Biochemist: The target is argininosuccinate lyase 2 (argH2) from Mesorhizobium japonicum.

Target sequence: ATELQRHSIPIPETWLATSIRDVENILAHGTLPVVVKPVSGSGSSGVRLCDSAAAAIAGFNSAKSVLQDQVDLPSPDILIQQYVEGKEYSAEIIAYDGKLHCLGILAKHKGPPPCFVEVGHDFPAPLLEPSLQELASFASGAVSALGLEFGPAHVEFVITESGPVIIEVNPRLAGGMIPVMLSHALGTSILDMVIRLYA

Starting antibody Fv: VH: QITLKESGPTLVKPTQTLTLTCTVSGFSLGSVGMHWIRQPPGKALEWLGVIWQGGSTYYNAAFMSRLTITKDNSKNQVVLTMNNMDPVDTATYYCARKQWMVGYFDYWGQGTLVTVSS VL: DIQMTQSPSSLSASVGDRVTITCKASQDIRNYVAWYQQKPGKAPKLLIYDASRLETGVPDRFSGSGYGTDFTFTISSLQPEDIATYFCQQYYNLPYTFGQGTKLEIK

A model of the two together, with the target as the first chain:
């Protein structure tokens, strides 16, 4: 998040909370609604949209329970993040030889608030080609700003009325069915491409 | 307040390289793509190319062999370079921007007329 | 490349007249059409987008319609300040392309 801000890449305001008092302090500045989620986790496990202080405290406790199911975490932290309203997309990027290659833009489908359970993805996103180019460049710019020079990256972002906002950049292949969907749609194995990069 | 302003030479000799600079204010070049569009006198607008937010470019095939678009986000500048100018390249050159995810342009520079003649 | 063919190339009308300009795309471009006004020596100004939606601050005497390949731009009651050249633009695909323009004069 901080590195993206140094490169003027839009990200939502994000705070780290270790206690209910931290949650109360963050919310004292009128930042509702927020998304409360565990620092680590998969999919939307423990992620919760909160439109009140009471909901945020409940979301904090729920997210903390998800982290405590993970063995031997030193101090489980909870992310509190400004809720960013808009259509959600992801980009699958390969960094190679100082160049970034966007393999595709996917539209994400999530279940209803407050939990936002992932329910599906569309590839390619139902957008015109110039819009796909614009999003691919935005996502690649975020990966470049983080200094990733080699390997796969999975970028999650939201398109708001005022423009795109990066939610997450993961230096790994996407989870779930996304690599299978891309391999089928592109006519080549994404896993083979990644293996060849490390060969 | 959002502004765009083209600057550079107004007279270029055939075969020379044109370099135009678009200086922007009121927004970040990291947040929007920047386009170059030209208009020959009395003729339709011609879209030349774009440099997207992340620095990737796409050029109109008619010009791509001699066209380069670059930018420097810290200087708020986008630069058009066009090699091997010819009298048919005489036009007013505009930089422009658009909202995200649309293809129409809501902000234009004032334009700069570039004349190519001996 | 998608060609935008605009007609008429010029038009002369009186204040208060209804003015209609058409634009035809060489392929189906759905509603991805914008209309611009350009006064002499000035940059284009966006009037209409998505074929029929009015840009903020544009008077409601301007309107647009169409879908697919045939698009129409209309000024319901011509005003003296409407002297300009008017262009359509497609943004269905790159390269973006423009009509050749209609020069509007007032008698």
């Amino acid at each position: 998040a901080t590195e993206l801000q140094r490169h003027s890449i839009p990200i939502p305001e994000t705070w780290l909370a270790t206690s209910i008092r931290d949650v109360e302090n963050i919310l004292a500045h009128g930042t509702l609604p927020v998304v409360v989620k565990p620092v680590s986790g998969s999919g939307s496990s423990g992620v919760r949209l909160c439109d009140s202080a009471a909901a945020a405290i409940a979301g904090f406790n729920s997210a903390k329970s998800v982290l405590q199911d993970q063995v031997d975490l030193p101090s489980p932290d909870i992310l509190i993040q400004q809720y960013v309203e808009g259509k959600e997309y992801s980009a699958e990027i390969i960094a190679y030889d100082g160049k970034l290659h966007c393999l595709g833009i996917l539209a994400k489908h999530k279940g209803p608030p407050p939990c936002f359970v992932e329910v599906g993805h569309d590839f390619p996103a139902p957008l015109l080609e110039p819009s796909l180019q614009e999003l691919a460049s935005f996502a690649s710019g975020a990966v470049s700003a983080l200094g990733l020079e080699f390997g796969p990256a999975h970028v999650e972002f939201v398109i708001t009325e005022s423009g795109p906002v990066i939610i997450e950049v993961n230096p790994r292949l996407a989870g779930g069915m996304i690599p299978v969907m891309l391999s089928h749609a592109l006519g080549t194995s994404i896993l083979d491409m990644v293996i060849r990069l490390y060969a | 307040q959002i502004t765009l302003k083209e600057s550079g030479p107004t007279l270029v000799k055939p075969t020379q390289t044109l370099t135009l600079t678009c200086t922007v204010s009121g927004f970040s070049l990291g947040s929007v793509g920047m386009h170059w569009i030209r208009q020959p006198p009395g003729k339709a607008l011609e879209w030349l190319g774009v440099i997207w937010q992340g620095g990737s470019t796409y050029y109109n095939a008619a010009f791509m062999s001699r066209l380069t678009i670059t930018k420097d986000n810290s200087k708020n500048q986008v630069v058009l370079t066009m090699n091997n100018m010819d009298p048919v390249d005489t036009a007013t050159y505009y930089c422009a921007r658009k909202q995200w995810m649309v293809g129409y342009f809501d902000y234009w520079g004032q334009g700069t007329l570039v004349t190519v003649s001996s | 490349d998608i060609q935008m063919t605009q007609s008429p190339s010029s038009l002369s009308a009186s204040v208060g007249d209804r003015v209609t300009i058409t634009c035809k795309a060489s392929q189906d471009i759905r509603n991805y059409v914008a209309w611009y006004q350009q006064k002499p020596g000035k940059a284009p100004k966006l009037l209409i987008y998505d074929a029929s939606r009015l840009e903020t601050g544009v008077p409601d005497r301007f309107s647009g319609s169409g879908y697919g390949t045939d698009f129409t731009f209309t000024i319901s009651s011509l005003q003296p300040e409407d002297i300009a050249t008017y262009f359509c633009q497609q943004y269905y695909n790159l390269p973006y392309t423009f009509g050749q323009g209609t020069k509007l004069e007032i008698k």

Every structure and binding outcome here is a prediction, with no measurement behind it.

The first round is H:M101A, numbering sequentially along each chain, with H: and L: for the heavy and light chains and no prefix for the target. H:M101 rests against L127, S131 and L135, and its backbone hydrogen-bonds to E134. True or false: with alanine, the antibody no longer binds as well.

Structural biologist: False; it is predicted to bind about as well, so the start remains the incumbent. Alanine only grazes S131, and H:W100 loses F138. Elsewhere, H:S28 hydrogen-bonds to the S8 backbone, H:S31 meets P10, and H:G54 gains a backbone-to-backbone bond with S137, which may offset those losses.

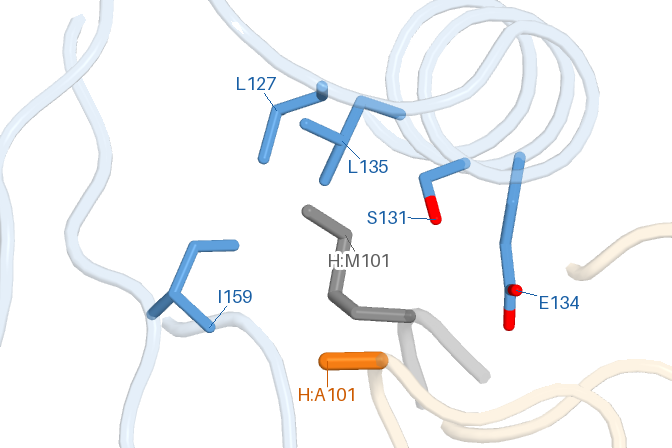
H:M101A, with the old side chain gray, the new one orange, and target residues L127, S131, E134, L135 and I159 blue. These views use one predicted model apiece and draw its polar contacts as dashes; some don't hold up in repeat predictions, and the text doesn't count them.

Biochemist: H:M101N puts an amide in place of that same methionine beside L127 and L135. Which binds more tightly, variant or incumbent?

Structural biologist: The incumbent does, by prediction. The variant cannot be placed reliably, so its contacts are unknown. Since alanine is tolerated, the likely problem is a polar group among the target's leucines, more than lost bulk.

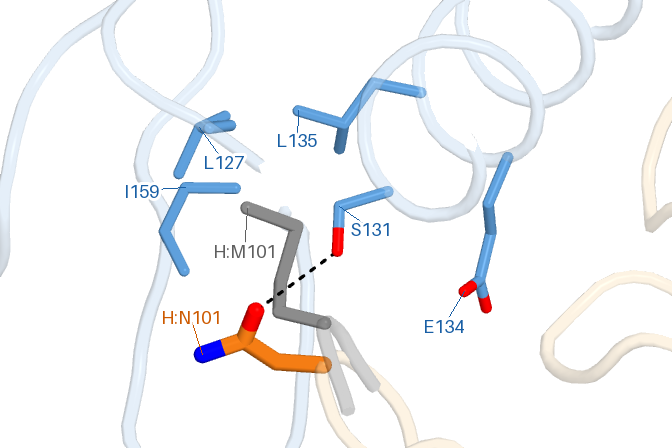
H:M101N with target residues L127, S131, E134, L135 and I159.

Biochemist: H:M101L offers those leucines a branched hydrocarbon instead of methionine. Does it outperform the incumbent?

Structural biologist: Yes, slightly, in predicted binding, and it becomes the incumbent. Leucine keeps S131 and L135, trades L127 for I159, and hydrogen-bonds through its backbone to S131 as well as E134. Its shape probably fits this hydrophobic patch a little better.

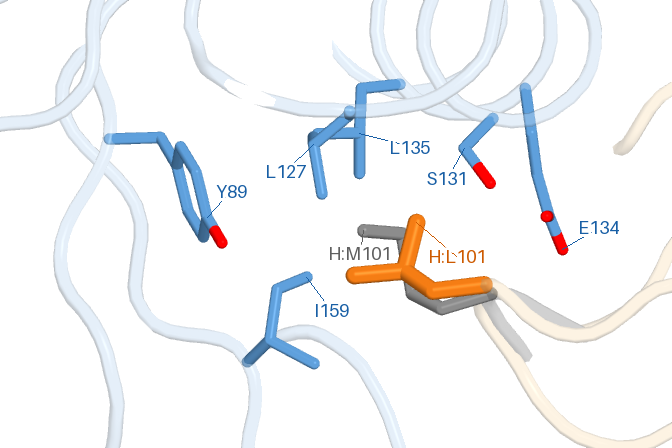
H:M101L among target residues Y89, L127, S131, E134, L135 and I159.

Biochemist: H:Q53Y replaces a glutamine that lies against E134 and hydrogen-bonds to it. True or false: this swap weakens binding.

Structural biologist: False; computed binding is about level, and the incumbent stays. Tyrosine bonds to the S8 backbone and touches I9, P10 and F138. It gives up the E134 contacts, though, and H:W100 loses L135, so gains and losses may cancel.

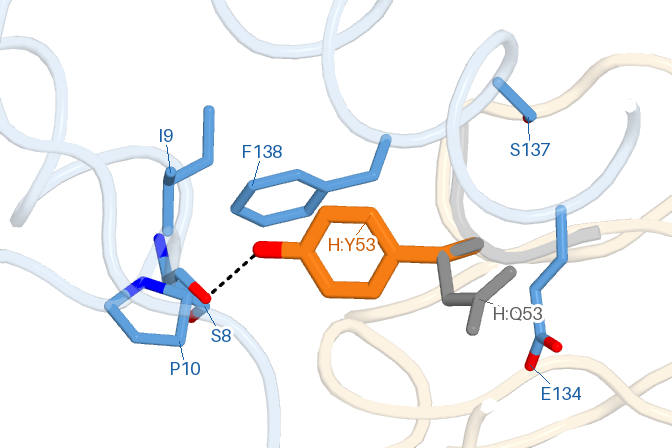
H:Q53Y with target residues S8, I9, P10, E134, S137 and F138.

Biochemist: H:S31F enlarges a serine that just brushes P164. Compare it with the incumbent: which binds more tightly?

Structural biologist: Neither; they look equivalent as modelled, so serine stays. The ring lies across S8, I9 and P10. As in the previous round, extra contact with that stretch of the target seems to bring little net benefit.

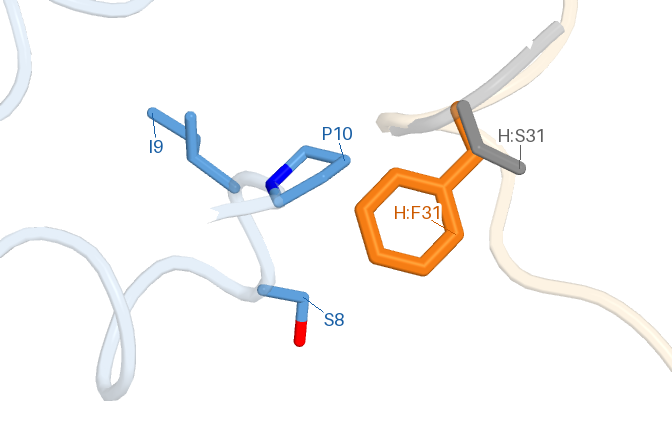
H:S31F beside target residues S8, I9 and P10.

Biochemist: H:Q53S shortens the glutamine that bonds to E134. Does this variant outperform the incumbent?

Structural biologist: Yes, it is predicted to bind better, and the swap is carried forward with H:M101L. Serine makes only glancing contact with S137 and F138, so the contacts don't explain the gain. Perhaps a small residue lets the loop settle more easily than glutamine or tyrosine does.

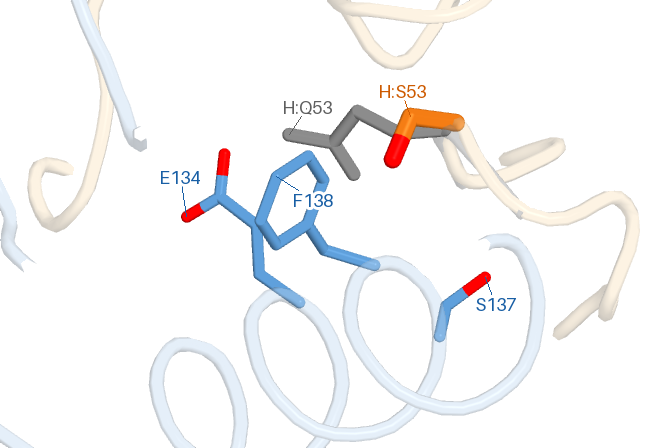
H:Q53S with target residues E134, S137 and F138.

Biochemist: H:V32H changes a CDR-H1 valine that has no consistent contact with the target. True or false: the variant binds less well than the incumbent.

Structural biologist: False; it is expected to bind just as well, and the incumbent holds. Histidine skims S162 and G163, while H:S31 settles against P164 and H:L101 loses its packing with S131. These small shifts apparently add up to little.

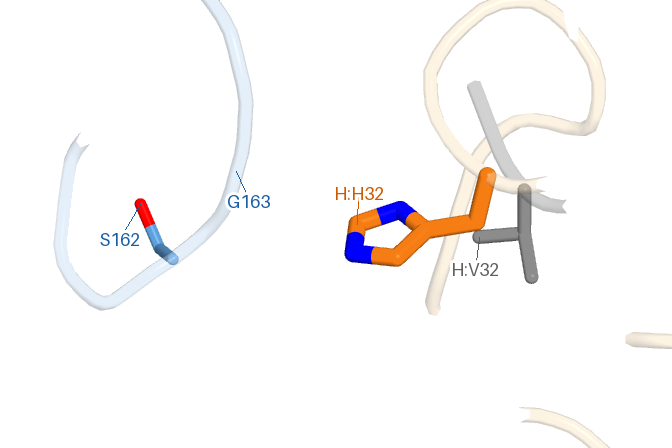
H:V32H near target residues S162 and G163.

Biochemist: H:K98Y puts an aromatic ring where a CDR-H3 lysine forms a salt bridge with E134. Which is the tighter binder, variant or incumbent?

Structural biologist: The incumbent, by a wide predicted margin. No dependable bound arrangement emerges for the variant. Tyrosine has no positive charge to pair with the glutamate, which is the likely cause, though its bulk could also interfere.

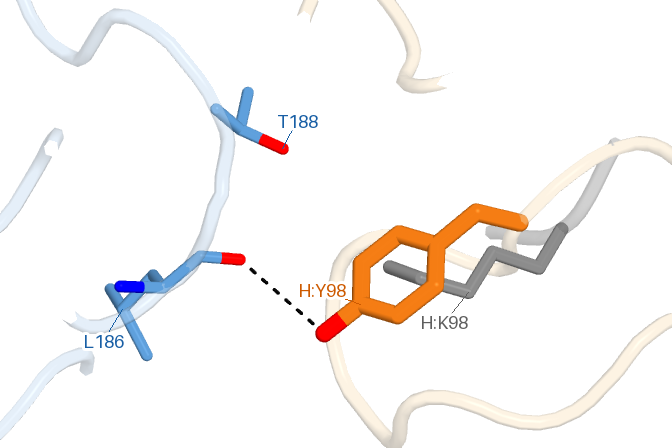
H:K98Y, with the old binder laid onto the new pose and target residues L186 and T188 drawn.

Biochemist: H:W52L replaces a CDR-H2 tryptophan that covers Q133, E134 and S137 and hydrogen-bonds to Q133. Does leucine outperform it?

Structural biologist: No, it underperforms in the prediction, so tryptophan stays. Leucine touches the same helix residues but lacks the hydrogen bond. H:S56 also loses its bond to S137 and L:Y96 its contact with P130, although H:L101 picks up L127. The broad indole may both grip the helix and keep other contacts aligned.

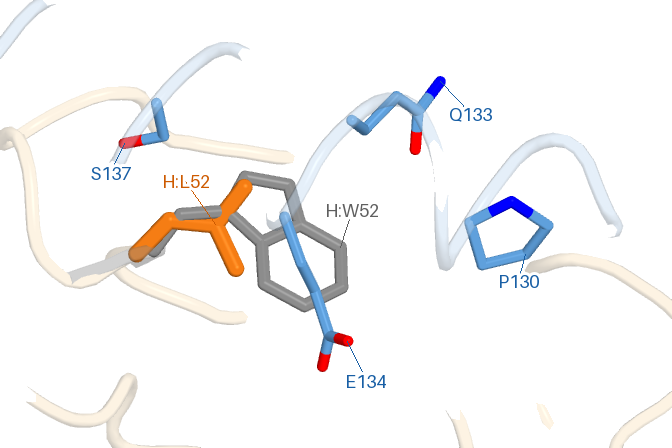
H:W52L with target residues P130, Q133, E134 and S137.

Biochemist: H:V32Y returns to the valine with no steady partner on the target. True or false: with tyrosine, the antibody no longer matches the incumbent at binding.

Structural biologist: False; predicted binding is slightly better, and this becomes the incumbent. Tyrosine hydrogen-bonds to the S162 backbone. Again H:S31 gains P164 and H:L101 loses its packing with S131. Histidine brings those same shifts without benefit, so the bond made by the longer side chain is the likely difference.

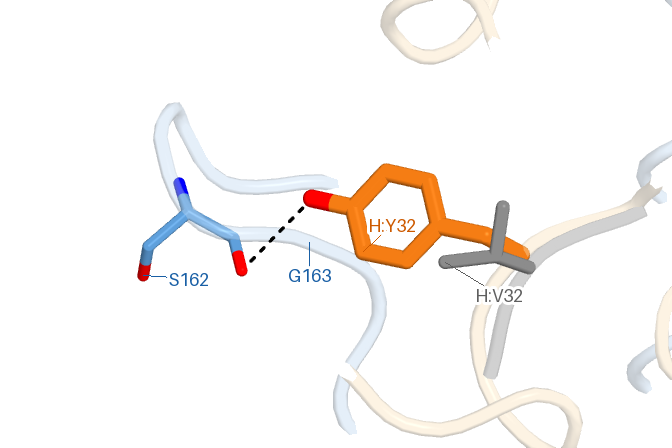
H:V32Y near target residues S162 and G163.

Biochemist: H:S31V changes the serine that now rests on P164. Set beside the incumbent, which binds more tightly?

Structural biologist: Neither; the predictions are about equal, and serine is retained. Valine keeps P164 and adds P10. Taken with phenylalanine, this suggests that the position accepts hydrophobic residues without rewarding them.

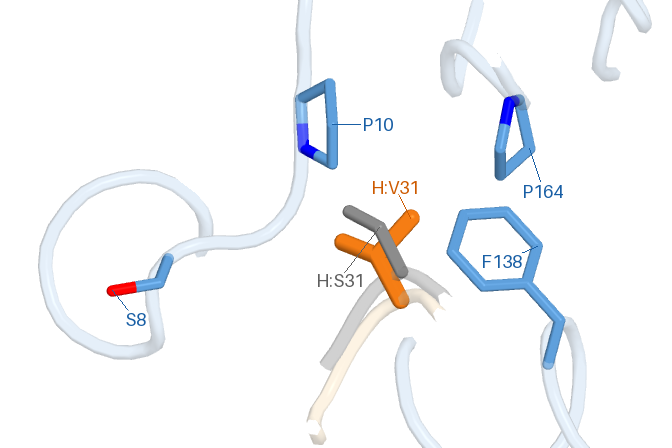
H:S31V with target residues S8, P10, F138 and P164.

Biochemist: H:K98L exchanges the lysine paired with E134 for an aliphatic residue. Does that variant outperform the incumbent?

Structural biologist: No, its predicted binding is far worse, and lysine stays. Its placement on the target is too uncertain to give contacts. Leucine and tyrosine differ greatly in shape, yet both cost heavily, which points to the missing salt bridge.

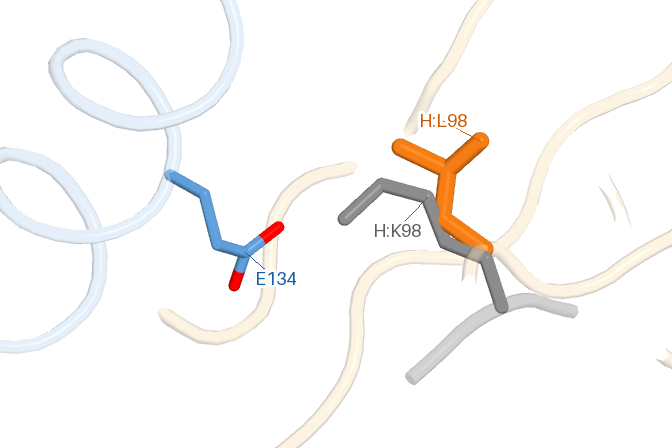
H:K98L with target residue E134.

Biochemist: H:G55T adds a side chain to a CDR-H2 glycine that hardly reaches S137. True or false: binding suffers.

Structural biologist: False; modelled binding is about the same, and the incumbent is unchanged. Threonine also only brushes S137, so its hydroxyl seems to find no useful partner on the target.

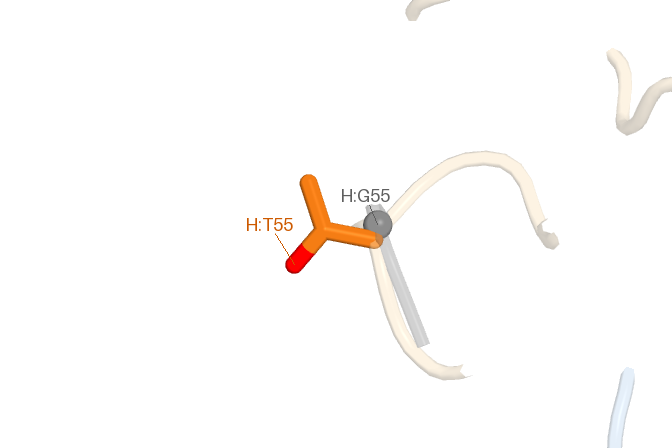
H:G55T, with no target residue close enough to be drawn.

Biochemist: H:G55V puts a nonpolar branch on that same glycine at the fringe of S137. Which binds more tightly, this variant or the incumbent?

Structural biologist: Neither; they are computed to be alike, so glycine remains. Valine has the same faint contact with S137. This position probably lies too far out for either side chain to matter much.

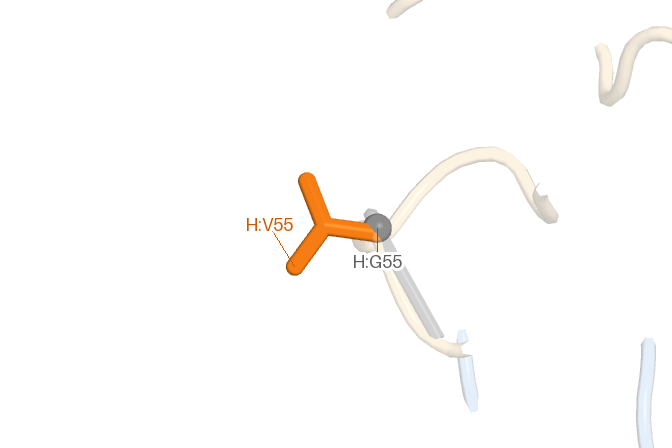
H:G55V, with no target residue near enough to show.

Biochemist: Which design is best overall?

Structural biologist: The one carrying H:V32Y, H:Q53S and H:M101L. It is predicted to bind far better than the start, with moderate confidence in the modelled interface.

Its sequence: VH: QITLKESGPTLVKPTQTLTLTCTVSGFSLGSYGMHWIRQPPGKALEWLGVIWSGGSTYYNAAFMSRLTITKDNSKNQVVLTMNNMDPVDTATYYCARKQWLVGYFDYWGQGTLVTVSS VL: DIQMTQSPSSLSASVGDRVTITCKASQDIRNYVAWYQQKPGKAPKLLIYDASRLETGVPDRFSGSGYGTDFTFTISSLQPEDIATYFCQQYYNLPYTFGQGTKLEIK

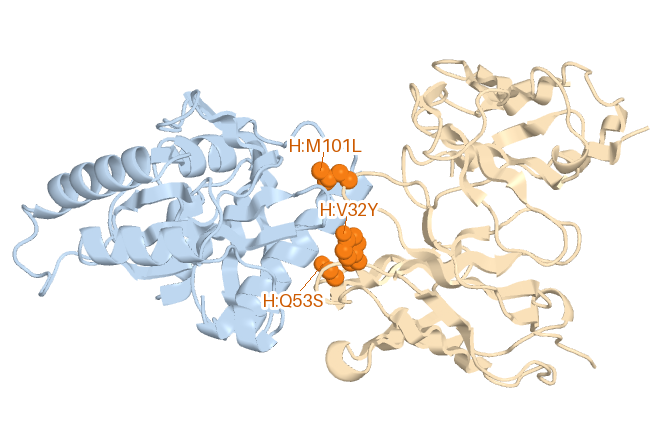
The whole final complex, with the target pale blue, the binder pale orange, and side chains that differ from the start as orange spheres.

Biochemist: What does this target want from a binder?

Structural biologist: The predictions favor a grip on the helix that carries P130 through F138. They most strongly favor a positive charge, H:K98, facing E134. They also favor the large aromatic H:W52 over Q133 and S137, and a nonpolar residue, best H:L101 among those tried, against Y89, L135 and I159. Beside these, small H:S53 does better than glutamine or tyrosine, and H:Y32 adds a little, probably by reaching the S162 backbone.

Other contacts look supportive, though no swap tests them. H:W100 lies against E134, L135, F138, I159 and P164, H:Y58 meets Q133, and H:S56 and the H:G54 backbone bond to S137. L:Y32 and L:Y92 cover L128, while L:L94 and L:Y96 cover P130.

The predictions argue against removing the charge of H:K98, shrinking H:W52 to leucine, or putting a polar amide in place of H:L101. Larger side chains in place of H:S31 or H:G55 are tolerated, but bring no expected gain in binding.